# A helical minibinder against an RNA 2',3'-cyclic phosphodiesterase

Target, RNA 2',3'-cyclic phosphodiesterase from Ammonifex: MQEKWRLFWAVPLPASLRRQLVEVQRELGFSPRSVKWVEEENLHLTVRFLGDTEAGQVDPLREAVAARLTSIKAFSLEVEKLGAFPSLKHPRVIWVGVKAHPSLFLLYQAVEEAVRGLGFAPATQPFSPHITLGRVRERAVVPGDHRWAERSYTFTPFLVDELVLYRSFLTPRGPIYSRVAAVRLSGA

Starting binder, 66 residues: NDEDEYEYLDDEEYERLEQIAYRLAEIWERYKDEMSPEEAEALEEIVARMMRRLQRAAWGRRRARQ

Computed backbone of the complex, before any changes:
Amino acid sequence: MQEKWRLFWAVPLPASLRRQLVEVQRELGFSPRSVKWVEEENLHLTVRFLGDTEAGQVDPLREAVAARLTSIKAFSLEVEKLGAFPSLKHPRVIWVGVKAHPSLFLLYQAVEEAVRGLGFAPATQPFSPHITLGRVRERAVVPGDHRWAERSYTFTPFLVDELVLYRSFLTPRGPIYSRVAAVRLSGA
Amino acid sequence: NDEDEYEYLDDEEYERLEQIAYRLAEIWERYKDEMSPEEAEALEEIVARMMRRLQRAAWGRRRARQ
């Protein structure tokens, strides 16, 4: 039987942006007993979650995605406002969004087509690009307060020049992500 | 702001808007260096507006579906 890995495609974030996002987590200030904050090294922009996947699929996935990304050039992406799922009044996942950009949309569509061409089921949720900052723990409740979501933050725009296939390991202290493949976007 | 952040589209409407946005984004990516800077910027903004509609509809579908 083939070994199964939990895999997802994501855009990595530069260190400067990750540090800015950790400051946002600190300023929001919810207790670790209430919110599991995403660790700095784990902050990312998910493009396509694959779930439990045979490890032998890593090379085919990289090749299929690379083939479909040849026409997409590296682009600058801006981070935007705080949000929450399902809502700001009843937050379960706390996140920041990204400004809509045609290249990000093309990137997602190319990845979706590549993985479907390998027999993966279609994505079950619409693409909603965001960077998860933290998850409210199962039995915890944090106040729904529009004021924490209305705080003004300035983020440095960042270059999207790489798409990474990550393997997720769950540990008692949280997930560890390992890069198992990467595709670079052309430089202009 | 809160009401404008969510929009409902049924599955057919969502897919149709998504396909239109995708095709416009492809045209933009392929031809942006061949059109005037002003035309490229305008097309980029049209696609971005459509993407924002899709995003609002995605959030509305999450709320409607639980």

The site includes a target helix bearing P102, F105, L106 and Q109, the strand residues F85 and W95, and a loop around P126. Binder helix 1 lies mostly along the target helix, while helix 2 runs from P102 toward F85 and P126. Every target residue discussed is numbered above 70, so lower numbers belong to the binder.

All structures and binding effects here are computed estimates that await experimental confirmation. Each candidate is built on, and compared with, the best design so far.

## The binding faces of the two helices

The first candidate combines R52Q and Q55T in helix 2, where R52 only grazes target A100 and Q55 just reaches target P129. In terms of binding, the pair presumably makes the binder superior to the starting design. Q52 stays at the fringe of V98 and A100, while T55 settles against P129. The binder also shifts: E18 and L54 leave target F105, and E29 loses a hydrogen bond to the K73 backbone. A short, branched threonine may suit the proline ring, but neither replacement can be credited alone. Both are carried forward.

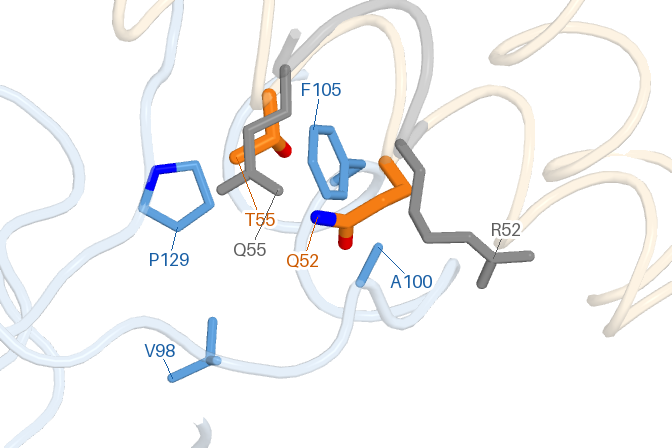
R52Q and Q55T near target V98, A100, F105 and P129, with old side chains gray, new ones orange and target residues blue. In every panel, a dashed line is a polar contact in that particular model; the description keeps to bonds found in a majority of the models.

The next candidate pairs Y14F in helix 1 with A58D in helix 2. Both original residues rest on target P126, and A58 also meets S128. The pair is predicted to weaken binding greatly, and is dropped. No reliable bound arrangement emerges, so there are no new contacts to inspect. Forcing a carboxylate into a methyl group's place could be costly, though losing the tyrosine hydroxyl may also matter.

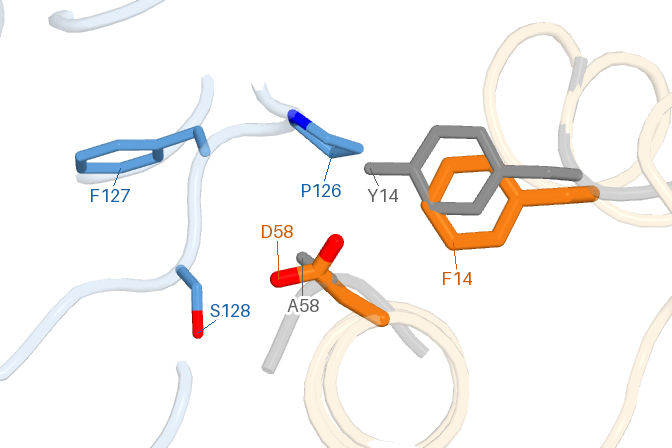
Y14F and A58D with target P126, F127 and S128.

A25S alters a helix 1 alanine that sits against target L106. If it is applied, binding is expected to fall sharply, so A25 stays. The serine variant cannot be placed on the target with confidence. A plausible reason is that its hydroxyl would give up water beside a leucine side chain that offers no hydrogen bond in return.

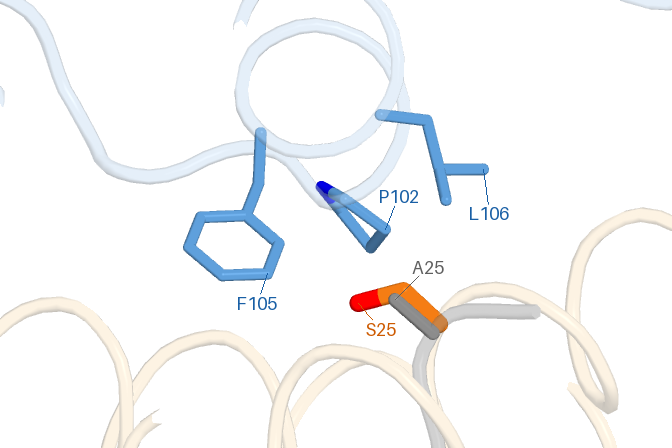
A25S with target P102, F105 and L106.

A48S makes the same chemical change in helix 2, where A48 lightly brushes target A100. Introduced into the binder, it gives an improved predicted affinity and is kept. S48 forms a hydrogen bond to the A100 backbone, which probably explains the gain. Compare position 25: the value of a hydroxyl seems to depend on having a polar partner within reach, and a loop's backbone can supply one.

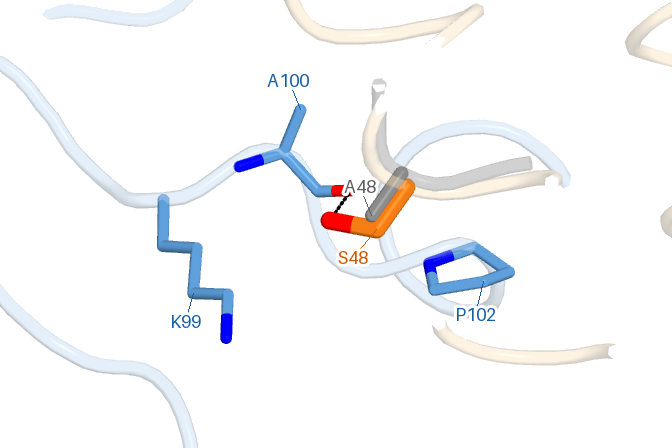
A48S with target K99, A100 and P102.

## The helix ends and the N-terminal loop

R61F replaces an arginine late in helix 2 that makes only glancing contact with target P126. In terms of modelled binding, it is a step backward from the best design so far, and is set aside. F61 does lie against P126, but T55 comes away from P129 and W59 from S128. The new ring may gain its contact at the expense of its neighbours' fit along the same target loop.

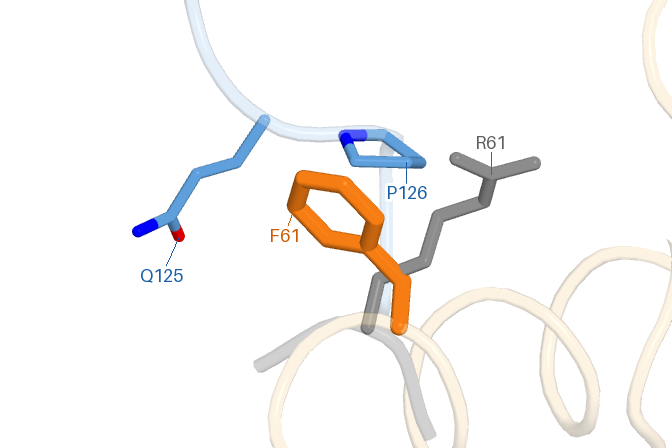
R61F with target Q125 and P126.

E44D and W59F come together, toward opposite ends of helix 2. E44 leans on target P102, while W59 contacts F85, W95 and S128. The computed outcome for engagement of the target is a large loss, and neither is retained. The variant has no dependable position on the target. Both side chains become smaller, so the cause could be the missing breadth of the indole, a shorter reach toward P102, or both.

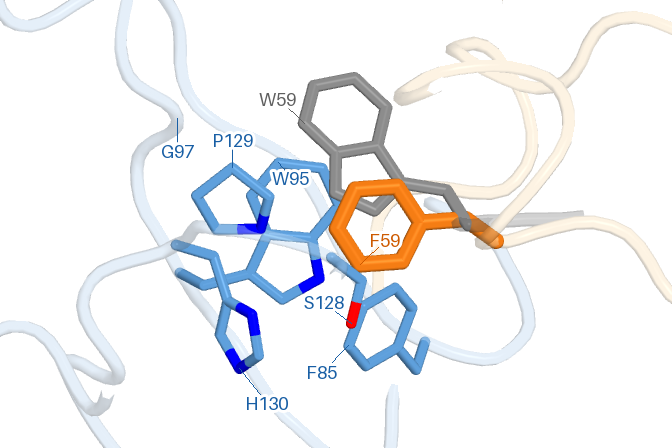
W59F, with the variant laid onto the earlier design's pose, beside target F85, W95, G97, S128, P129 and H130.

Y6M lies in the binder's N-terminal loop, where Y6 hydrogen-bonds to the backbone of target A84. For predicted binding, it leaves the binder about on par with the best design so far. M6 finds no lasting contact, which suggests that the tyrosine's bond contributes little overall, perhaps because the loop is mobile. Y6 remains.

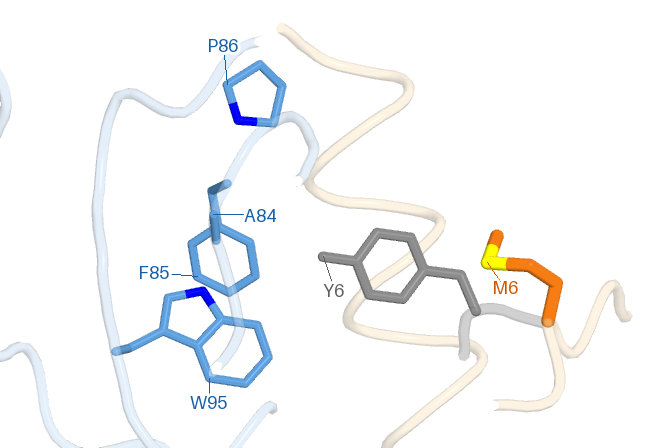
Y6M with target A84, F85, P86 and W95.

D33F replaces a helix 1 aspartate that forms a salt bridge with target K73. The replacement is predicted to weaken binding and is not adopted. F33 makes no persistent contact with the target. The binder appears to trade a useful charge pair for a hydrophobic ring with no target surface to cover.

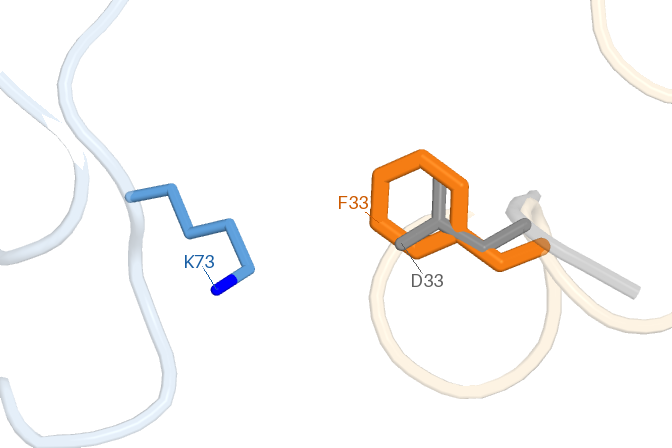
D33F with target K73.

## Along helix 2

M51F sits mid-helix, where M51 rests against target P102 and F105. With this replacement, binding is expected to go up. F51 touches the same two residues, although Q52 loses its packing with A100, T55 with P129 and A58 with S128. A rigid aromatic ring probably fits the proline and phenylalanine better than flexible methionine does, enough to outweigh those losses. F51 is carried forward.

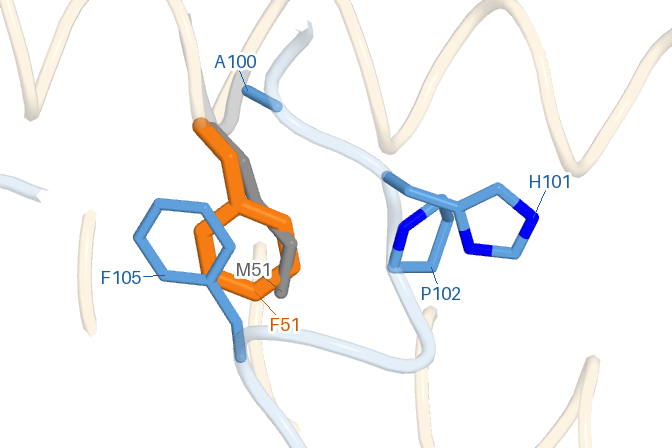
M51F with target A100, H101, P102 and F105.

E45R reverses the charge of a glutamate that forms a salt bridge with target K99. Introduced into the binder, it leaves the computed affinity roughly conserved. R45 has no stable partner on the target. Unlike the pair at K73, this bridge seems dispensable, possibly because water serves both charges nearly as well. The design keeps E45.

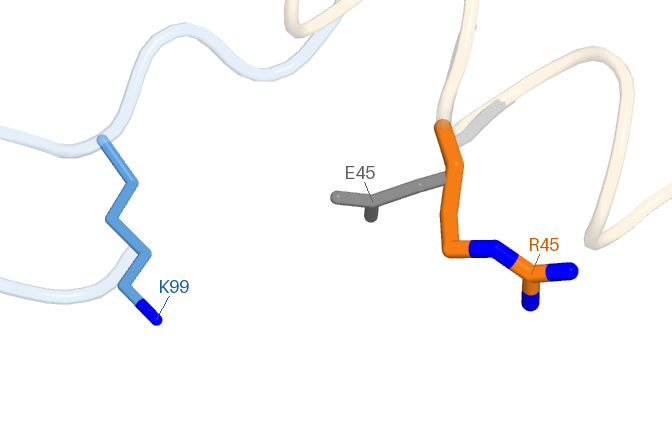
E45R with target K99.

R63Q and R65S remove two arginines at the end of the helix, which lie against target P86 and Q125 respectively. In terms of predicted binding, the pair is neither a clear gain nor a clear loss, and is not taken up. Neither new residue holds a target contact, and the bridge from E45 to K99 also disappears. Together, these contacts seem to bring little net benefit.

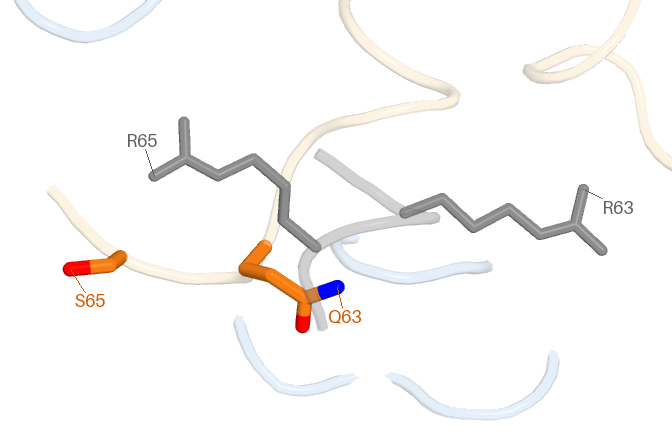
R63Q and R65S, with the old binder laid onto the new pose and no target residue close enough to draw.

## The L106 patch and the rim of the site

E29W replaces a helix 1 glutamate that touches target L106. The modelled outcome for engagement of the target is a loss, so E29 stays. W29 spreads across S71, I72, K73 and L106, and that wider contact does not explain the result. Removing a negative charge near K73 is one possible cost.

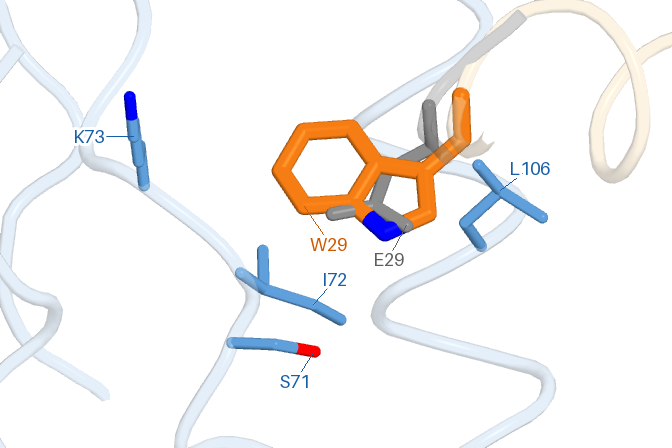
E29W with target S71, I72, K73 and L106.

R63A trims the helix 2 arginine that lies against target P86. In terms of binding, it presumably makes the binder superior to the best design so far, and it is kept. A63 still meets P86. Elsewhere, Y22 gains a hydrogen bond to the target F105 backbone, Q52 nestles against A100 and bonds to its backbone, and E45 loses its bridge to K99. A small, helix-favoring alanine may let the binder seat better while preserving the proline contact that glutamine lacked.

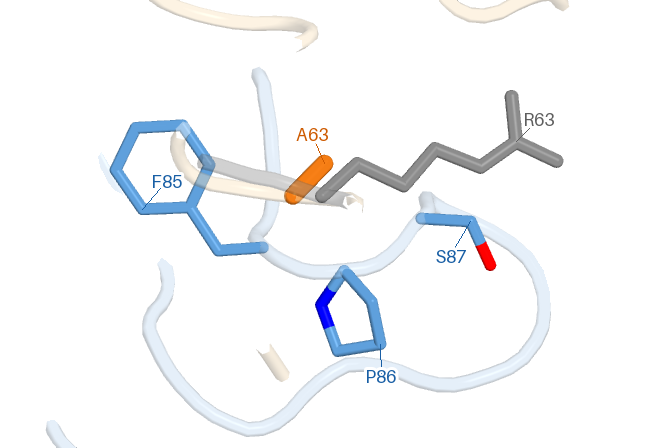
R63A with target F85, P86 and S87.

E45R returns on this updated design, in which E45 has no regular partner on the target. It is predicted to leave binding essentially unchanged. R45 finds no partner either, supporting the inference that the sign of the charge matters little here. E45 is retained.

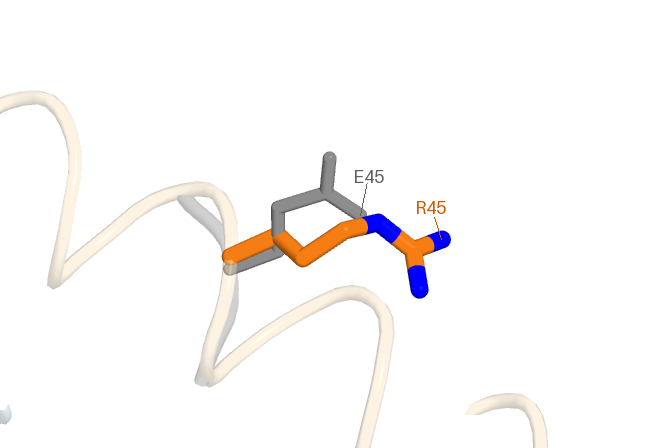
E45R, with no target residue close enough to draw.

A25L enlarges the helix 1 alanine that faces target L106. If it is applied, binding is expected to go down, and A25 stays. L25 reaches P102, F105 and L106, while Y6 gains contact with F85 and W95, and W28 with L106. However, Y22 loses both its packing and its backbone hydrogen bond at F105, and Y6 loses a bond to the P86 backbone. Leucine may wedge its neighbours out of place. Taken with the serine result, this suggests that position 25 needs a side chain both small and nonpolar.

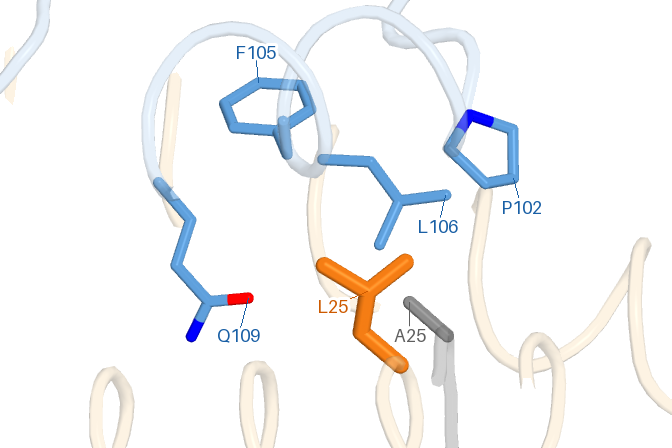
A25L with target P102, F105, L106 and Q109.

R65H changes the arginine at the tip of helix 2, which lies against target Q125 and hydrogen-bonds to it. In terms of computed binding, it is about level with the best design so far. H65 keeps no steady hold on the target, echoing the earlier serine and suggesting that the Q125 contact is optional. The replacement is not carried forward.

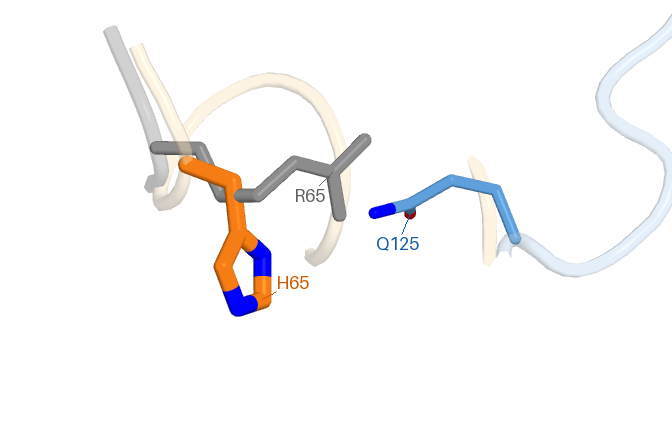
R65H with target Q125.

## The whole interface

The best design overall carries A48S, M51F, R52Q, Q55T and R63A. It is predicted to bind far better than the start, and its interface is modelled with confidence.

Final binder: NDEDEYEYLDDEEYERLEQIAYRLAEIWERYKDEMSPEEAEALEEIVSRMFQRLTRAAWGRRAARQ

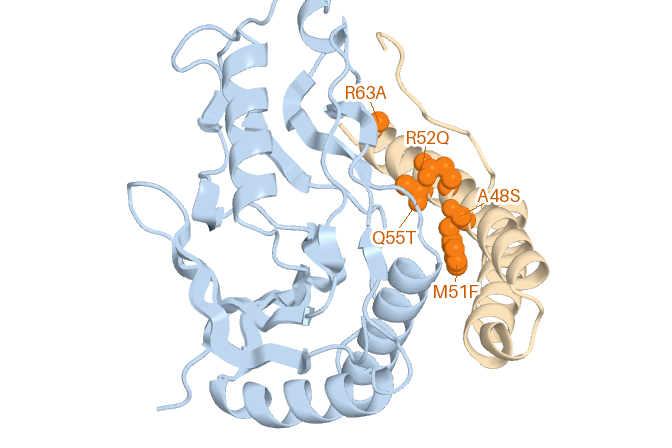
The final complex, with the target pale blue, the binder pale orange and the side chains that differ from the start shown as orange spheres.

The predictions favor a closely fitted, largely nonpolar face over target P102, F105 and L106. That means an aromatic ring at binder position 51 and a small alanine at 25, surrounded by Y22, W28, E29, E44 and V47. Beside this patch, they favor neutral polar side chains that reach the target A100 backbone, as S48 and Q52 do, although Q52 is only tested together with T55.

Farther along helix 2, the favored design sets compact T55 and A58 against the target loop from P126 to P129, a broad tryptophan at 59 over F85 and W95, and alanine at 63 beside P86. In helix 1, aspartate is preferred to phenylalanine at 33, although its bridge to K73 is not among the final contacts. Positions 6, 45 and 65 appear tolerant of the replacements tried.

The predictions argue against polarity or bulk at 25, against the large aromatics tried at 29, 33 and 61, and against the pairs Y14F with A58D and E44D with W59F. On this target, a side chain that fits and leaves the important neighbouring contacts intact is expected to do more for binding than one that simply touches more surface.